The starting design is a 72-residue minibinder with three helices, modelled against the CdiI immunity protein domain-containing protein from Gimesia aquarii. Every structure here is a prediction, and every effect on binding is computed from the modelled interface rather than measured.

Target sequence, possibly a single domain of the protein: MSDDHRDDDDGMEESDPFLFGLFEHLFDDDYPLSEEVIQFRKDFTVKQLGDYLAEYKHYDRYVGEEAIHKWIMDKYSWLPHQIKELSWGELDFILRDNEINEAVQFGHDKYKSD

Starting design: SSLPQRIYNDVKAYLRDFAEKNPGPDLVEKVKRLGKEAIEDYKKEYSPEKAPAVKYAVKAAVFQVVKEIRKR

The predicted pose of the binder on its target:
């Protein structure tokens, strides 16, 4: 029986923002994450989710964060200014939806590194 | 611009340039390896509490460039 030995420090697959959630992993290497790191992760995750959602829904004119706003407007009939006022916690709650999960899975299947 | 954003932009530009100049079937693996090397190099430049900024910025840059390679 052969042992499938892999490089244990292959952290590149762990960089997938959707494996960590929007607010998970507030600590790394026994250090709390700084506000700038937390904000960077949130911004990056929103952009990646929006790009997947735009492809999954076939949005022609919306990518990144704008695709998420378009999806919210279509689902809940909110005005753009109401969406701009959402906190991160409110946004995270709204995005816990089967269609968002399907869009994430679609993006992972299309762009899977292995 | 924050530290993670600056590192992200820098590494992303480097990896994009590498990807343009080195087409081939093993490009994704090479980009991932360059990302691991960049993490180690940047960690040497900063105090230990900055390690999360380095790690997340470089991992995000690798993720973005790998996605761009596979989109083609």
């Amino acid at each position: 029986m052969s042992d499938d030995h892999r490089d244990d420090d292959d952290g590149m697959e762990e960089s997938d923002p959707f494996l960590f959630g929007l607010f998970e992993h507030l600590f790394d290497d026994d250090y709390p994450l700084s506000e700038e790191v937390i904000q960077f992760r949130k911004d990056f995750t929103v952009k990646q989710l929006g790009d997947y959602l735009a492809e999954y829904k076939h949005y022609d004119r919306y990518v990144g964060e704008e695709a998420i706003h378009k999806w919210i407007m279509d689902k809940y009939s909110w005005l753009p200014h109401q969406i701009k006022e959402l906190s991160w916690g409110e946004l995270d709650f709204i995005l816990r939806d089967n269609e968002i999960n399907e869009a994430v899975q679609f993006g992972h299947d299309k762009y899977k590194s292995d | 611009s924050s530290l993670p954003q600056r590192i992200y932009n820098d590494v992303k530009a480097y990896l994009r340039d590498f990807a343009e100049k080195n087409p081939g079937p093993d490009l994704v693996e090479k980009v991932k390896r360059l990302g691991k090397e960049a993490i180690e190099d940047y960690k040497k430049e900063y105090s230990p509490e900055k390690a999360p900024a380095v790690k997340y910025a470089v991992k995000a840059a690798v993720f973005q460039v790998v996605k761009e390679i596979r989109k083609r």

The binder rests mainly on helices 1 and 3. Its P4, Q5, Y8 and A60 gather around target F40, with Y8 and A60 also reaching target F44. Along helix 3, binder K55 pairs with target D28 and D29, binder Y56 lies against target L33 and R41, and binder F63, Q64 and K67 meet target Q48. The end of that helix leans on target Y111.

## Design 1: P4R and K55R

What happens with arginines in both helix 1 and helix 3 of the binder? P4R with K55R is a large predicted loss. In the reference, the best design so far, P4 sits against target E36, V37 and F40, and K55 forms salt bridges with target D28 and D29. The variant cannot be placed reliably. Since K55R keeps its charge, replacing the compact proline seems the likelier cause, but the pair cannot establish that.

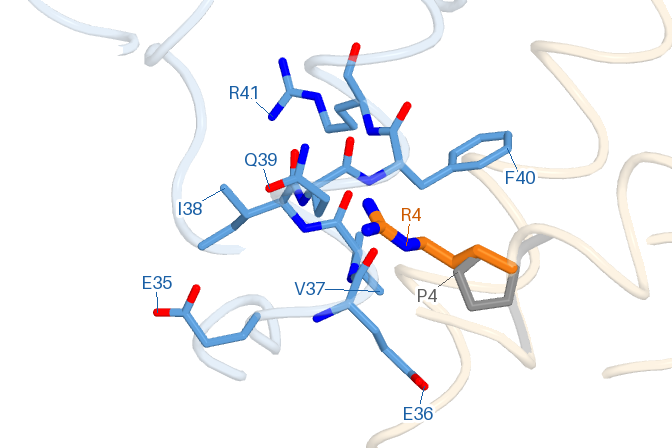
P4R overlaid on the earlier pose near target E36, V37 and F40, with the old side chain gray, the new one orange and target residues blue. These views use one predicted model apiece and draw its polar contacts as dashes; the text goes by what most predictions agree on, which may be fewer bonds.

## Design 2: Q5M

Does a less polar side chain at binder position 5 matter? Q5M ranks about level with the reference and is not kept. Glutamine and methionine both reach from helix 1 to target F40, suggesting that their similar length counts for more here than their polarity.

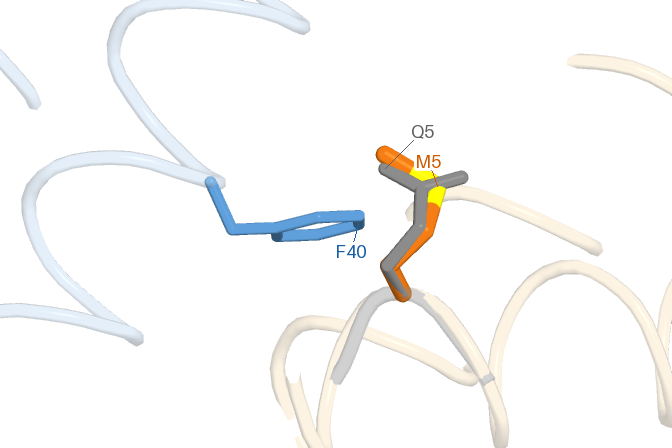
Q5M beside target F40.

## Design 3: A57E and K59R

How does binder helix 3 respond to A57E with K59R? The design comes out far behind in the prediction. A57 only grazes target F40 in the reference, while K59 lies against target M12 and S15. No dependable pose emerges for the variant. A carboxylate beside an aromatic face may be costly, though neither substitution is tested alone.

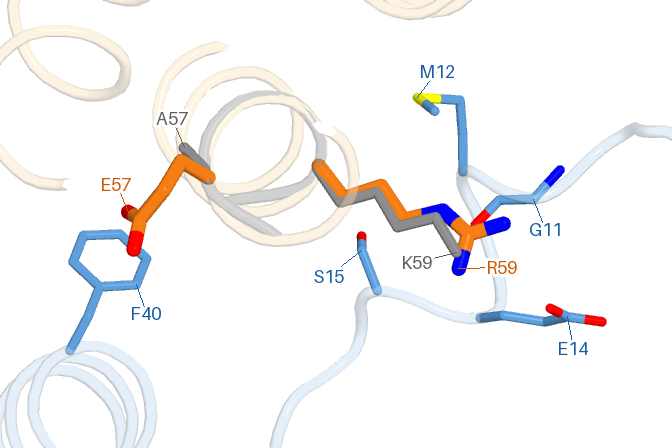
A57E and K59R on the earlier pose, with target M12, S15 and F40.

## Design 4: P4Y

What does an aromatic ring do near the start of binder helix 1? With P4Y, the modelled interaction gets weaker. Tyrosine touches target E36, V37 and F40 as proline does, but the binder shifts, picking up target F23, L26 and F27 while its P48 and P52 leave target Y31 and L33. The larger ring may fit only by moving the binder.

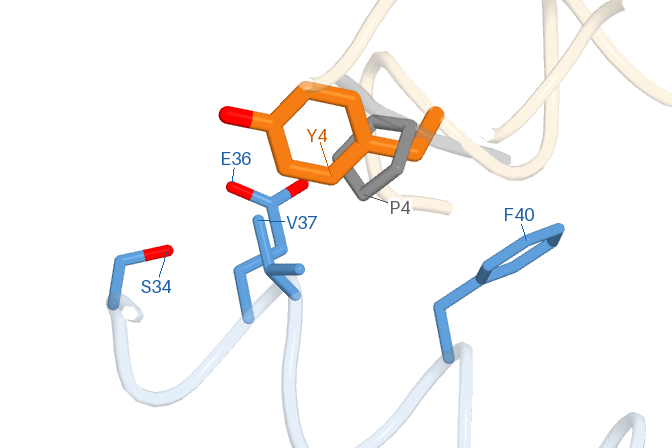
P4Y with target E36, V37 and F40.

## Design 5: P4E

And an acid at the same position? P4E leaves the predicted ranking essentially unchanged, so proline stays. Glutamate keeps target V37 and F40 but loses the like-charged E36. The pose moves, bringing binder Y56 to target F27 and binder K59 to target L26, while binder Q5 leaves target F40. These and other exchanges may cancel out.

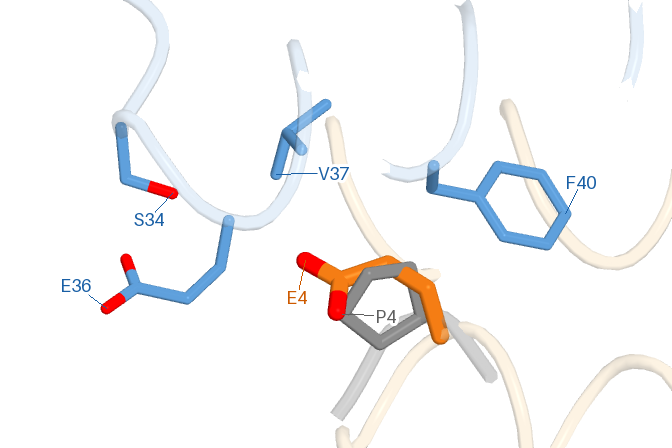
P4E with target E36, V37 and F40.

## Design 6: A60W

What follows when a small residue in binder helix 3 becomes tryptophan? A60W ranks worse than the reference. Alanine nestles against target F40 and F44; tryptophan also reaches target F23, L26, F27 and Q48. However, the binder shifts, and its Q5 parts from target F40 and its P48 and E49 from target Y31. Alanine probably allows a closer fit, which extra contacts do not replace.

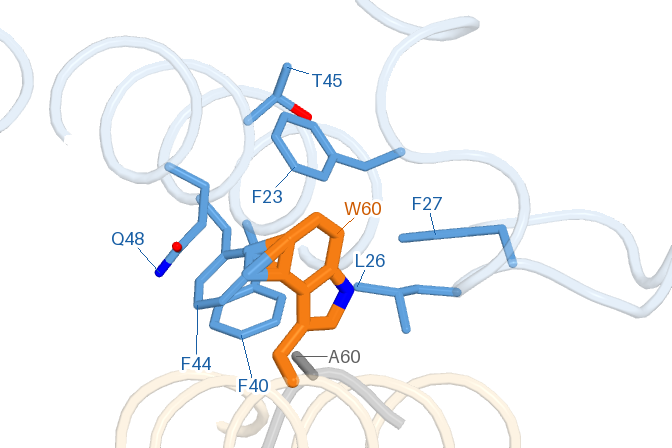
A60W among target F23, L26, F27, F40 and F44.

## Design 7: Y8R and K59R

How do Y8R in binder helix 1 and K59R in helix 3 fare together? They are strongly disfavored by the calculation. The reference has Y8 on target F40 and F44, and K59 on target M12 and S15; the variant's position is uncertain. Putting a charge into an aromatic cluster is a plausible cause, but K59R may contribute.

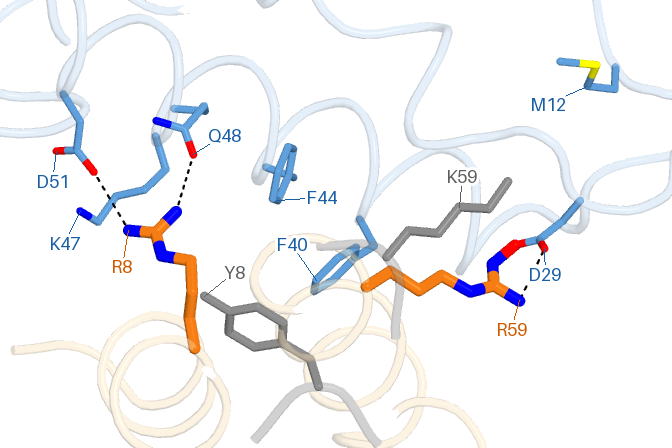
Y8R and K59R with target M12, F40 and F44.

## Design 8: A57W

What does added bulk do at binder position 57? A57W brings a large predicted loss. Where alanine just brushes target F40, tryptophan presses on both V37 and F40 of the target. The pose shifts, and binder P4 loses its own contact with target F40. The ring appears to compete for surface that helix 1 already covers.

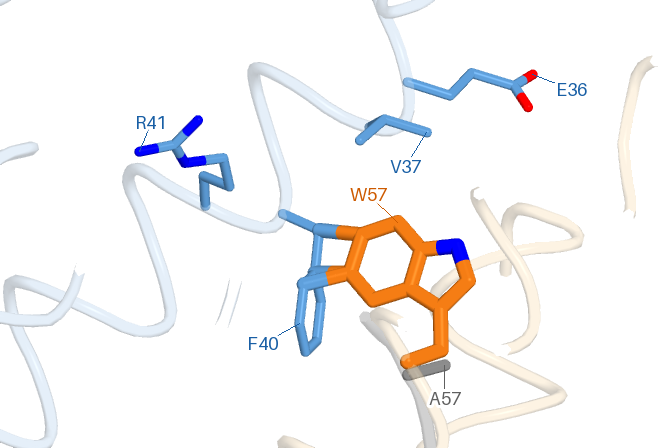
A57W with target E36, V37, F40 and R41.

## Design 9: A51K and A60E

What if two alanines in binder helix 3 become charged? With A51K and A60E, the modelled interaction gets much weaker. A51 scarcely reaches target D29, and K51 finds no lasting partner. E60 remains against target F40 and F44, where its charge is probably poorly solvated. The shifted pose also puts binder K67 near the like-charged target K47. The effects of the two substitutions cannot be separated.

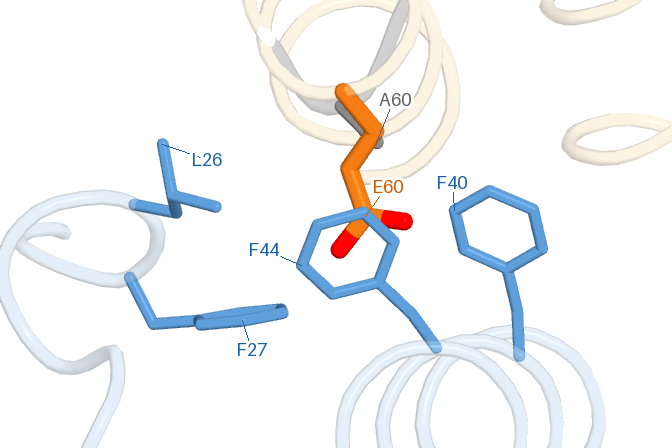
A60E with target L26, F27, F40 and F44.

## Design 10: A57N

How does a modest polar side chain fare at binder position 57? A57N ranks far worse. Alanine's light touch on target F40 gives way to a complex that cannot be modelled with confidence. Taken with A57W, this suggests a tight, nonpolar space in which an amide has little room and few hydrogen-bond partners.

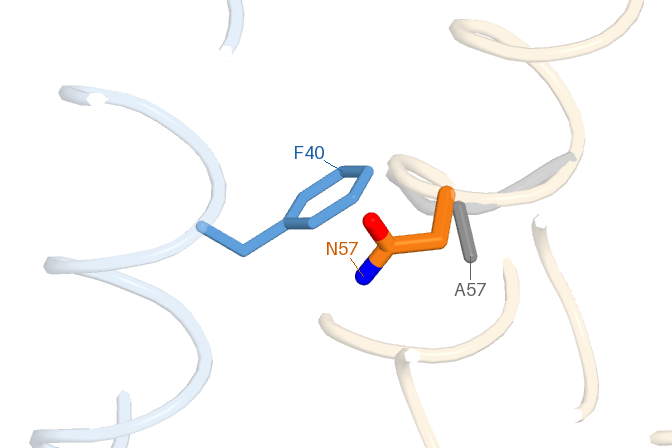
A57N on the earlier pose, beside target F40.

## Design 11: E29Q

Does removing a charge from binder helix 2 make a difference? E29Q gives neither a clear predicted gain nor a loss, and is not kept. Neither side chain holds a steady contact with the target, which fits the neutral result.

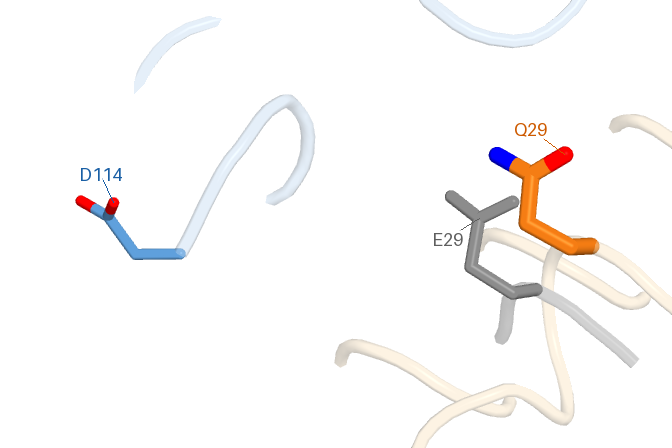
E29Q with target D114.

## Design 12: E20D

What comes of shortening an acidic side chain in binder helix 1? E20D comes out ahead in the prediction and becomes the reference. Neither residue has a lasting target contact. Elsewhere, binder Y56 gains target F27 and a hydrogen bond to the backbone of target D29, binder K59 meets target L26, and binder P48 and E49 leave target Y31. Similar changes occur in designs that rank worse, so the contacts do not fully explain the gain.

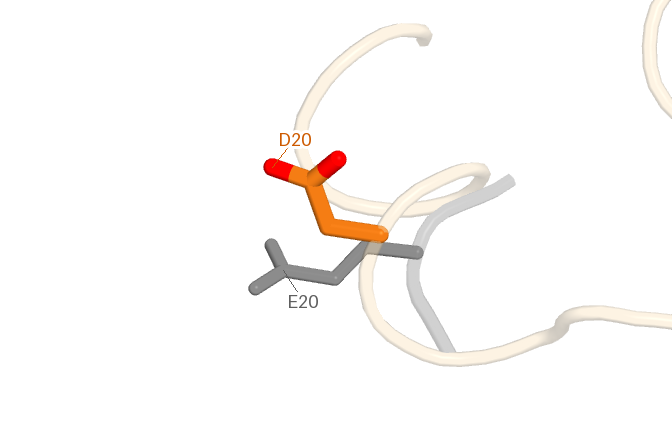
E20D, with no target residue near enough to draw.

## Design 13: Y56K

What happens when lysine replaces the tyrosine in binder helix 3? Y56K falls far behind the new reference in the prediction. Y56 lies against target F27, D28, L33, V37 and R41, and hydrogen-bonds to the target backbone at D28 and D29. With lysine, no reliable pose is found. A positive charge might seem suited to this acidic loop, but it apparently cannot replace a broad ring tipped with a hydroxyl.

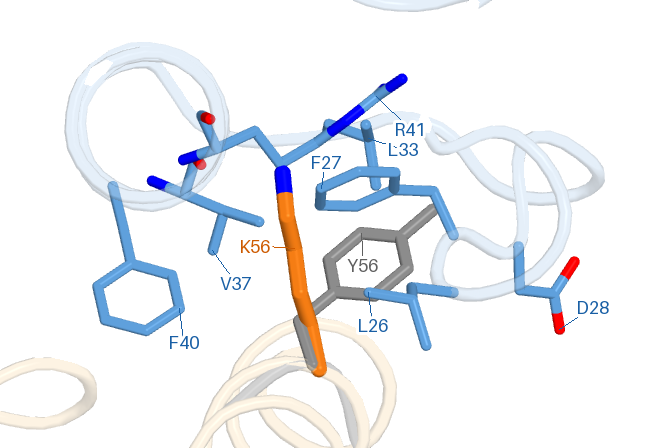
Y56K on the earlier pose, with target F27, D28, L33, V37 and R41.

## Design 14: K71E

How does a charge reversal at the end of binder helix 3 play out? The calculation strongly disfavors K71E. In the reference, lysine forms a salt bridge with target E55 and rests on target Y111. Glutamate keeps that ring contact and adds a hydrogen bond to it, but loses the salt bridge. An acid probably sits poorly near this acidic part of the target.

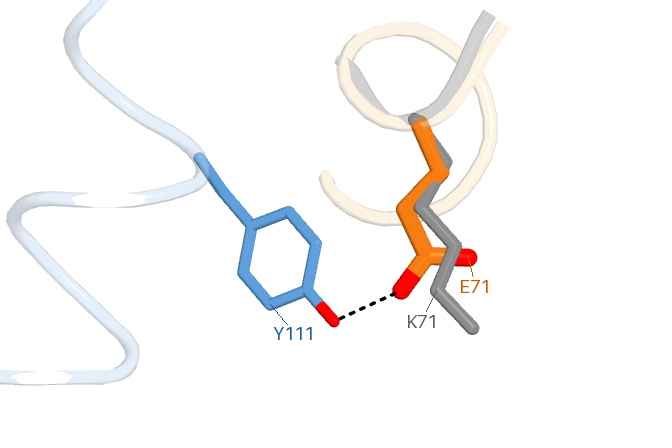
K71E beside target Y111, with the old binder laid onto the new pose.

## Design 15: Y8L and A57R

What do Y8L in binder helix 1 and A57R in helix 3 do together? The result is a large predicted loss. Y8 covers target F40 and F44 in the reference, with A57 at the edge of the same patch; the variant has no trustworthy placement. Arginine at position 57 could be enough to explain this, given the other replacements there, so leucine's own effect remains unknown.

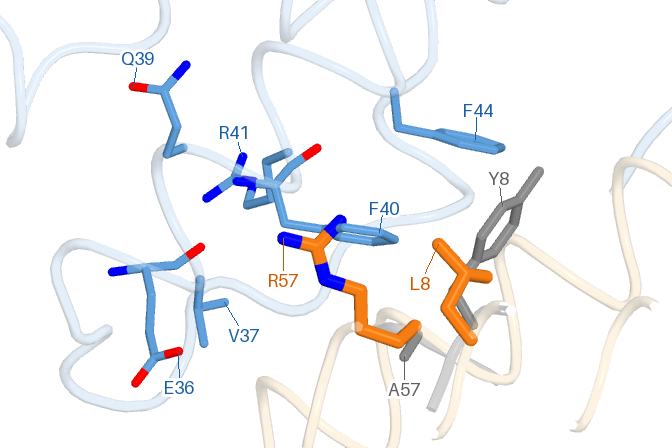
Y8L and A57R on the earlier pose, with target V37, F40 and F44.

## Design 16: P4K

What does lysine do at binder position 4? P4K ranks far worse than the reference. Proline fits against target E36, V37 and F40, whereas the lysine variant finds no convincing pose. This echoes the design containing P4R. Simple charge pairing does not explain it, since lysine could complement target E36, yet glutamate is the replacement tolerated here.

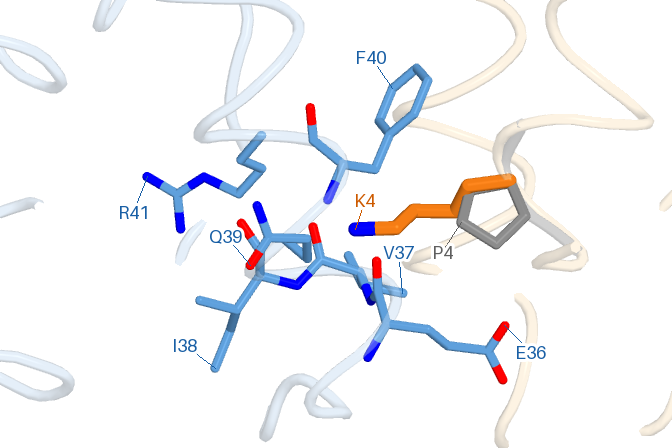
P4K on the earlier pose, with target E36, V37 and F40.

## Design 17: K32R and P52A

How do K32R in binder helix 2 and P52A in helix 3 fare? The modelled interaction gets stronger, and both join E20D in the reference. R32 keeps lysine's salt bridge to target D114. A52 gives up proline's contacts with target Y31 and L33 and only skims target D29. Binder P48 regains target Y31, binder K59 hydrogen-bonds to the backbone of target H25, and binder Y56 leaves target R41. Removing proline may let helix 3 settle differently, but either substitution could be responsible.

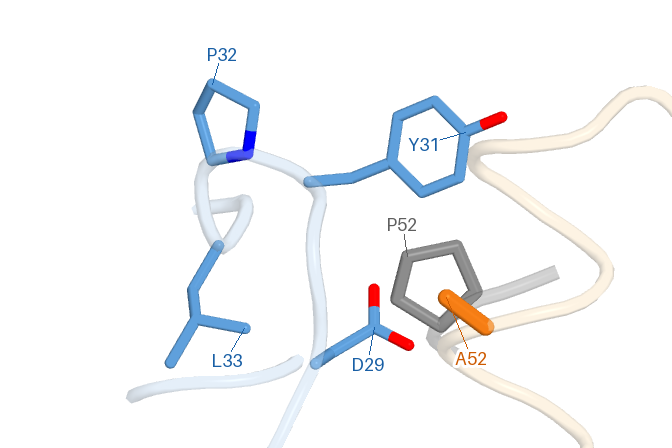
P52A with target D29, Y31, P32 and L33.

## Design 18: A57F and K67A

What if one side chain in binder helix 3 grows while another shrinks? A57F with K67A comes out far behind in the prediction. A57 lightly touches target F40, while K67 hydrogen-bonds to target Q48, pairs with target D51 and lies on target Y111. The variant cannot be positioned with confidence. Crowding at position 57, loss of the lysine's interactions, or both could be the cause.

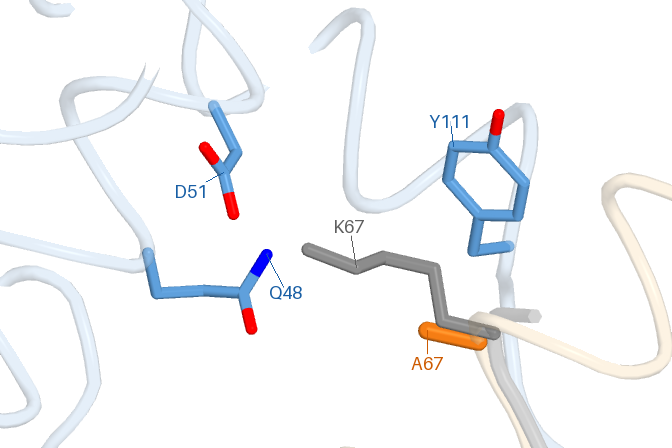
K67A with target Q48, D51 and Y111.

## Design 19: Y8K

What happens when binder position 8 alone becomes lysine? Y8K is heavily disfavored by the calculation. Tyrosine lies against target F40 and F44, and without it no dependable pose appears. As with the pairs containing Y8R and Y8L, the result is consistent with a need for an aromatic ring on this face of helix 1.

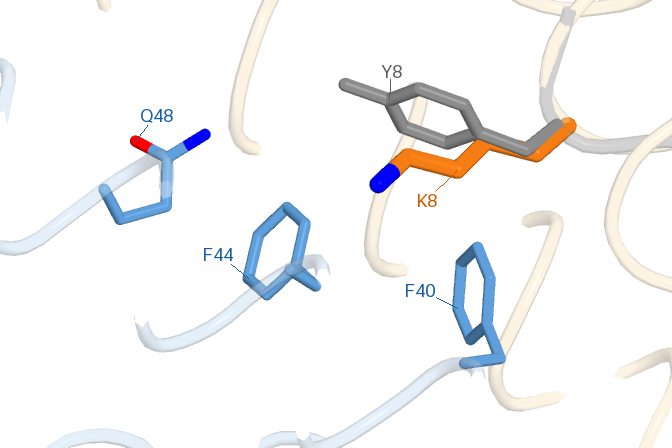
Y8K on the earlier pose, with target F40, F44 and Q48.

## The final design

The best overall is design 17, carrying E20D, K32R and P52A. It ranks far better than the start, and its interface is predicted with confidence.

Final sequence: SSLPQRIYNDVKAYLRDFADKNPGPDLVEKVRRLGKEAIEDYKKEYSPEKAAAVKYAVKAAVFQVVKEIRKR

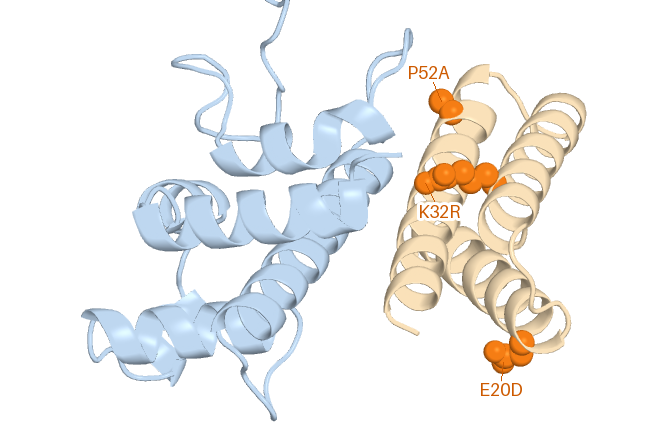
The whole final complex, with the target pale blue, the binder pale orange and the side chains changed by E20D, K32R and P52A as orange spheres.

The predictions favor a binder that covers target F40 and F44 with an aromatic residue at position 8, a compact proline at 4 and small alanines at 57 and 60. They also favor tyrosine at binder position 56, where it combines nonpolar contact with hydrogen bonds to the target backbone from F27 to D29.

Further along helix 3, binder F63 supplies a ring against target F23, L26 and Y111, and binder Q64 hydrogen-bonds to target Q48, although neither is varied. Positive side chains meet the nearby acids: binder K67 pairs with target D51, and binder R32 and R70 with target D114. Lysine is also strongly favored over glutamate at binder position 71.

The changes to avoid, according to the predictions, are larger or polar residues at binder position 57, bulk and possibly charge at 60, lysine or tyrosine at 4, and lysine in place of Y8 or Y56. The favored designs leave that core intact and make modest substitutions around it.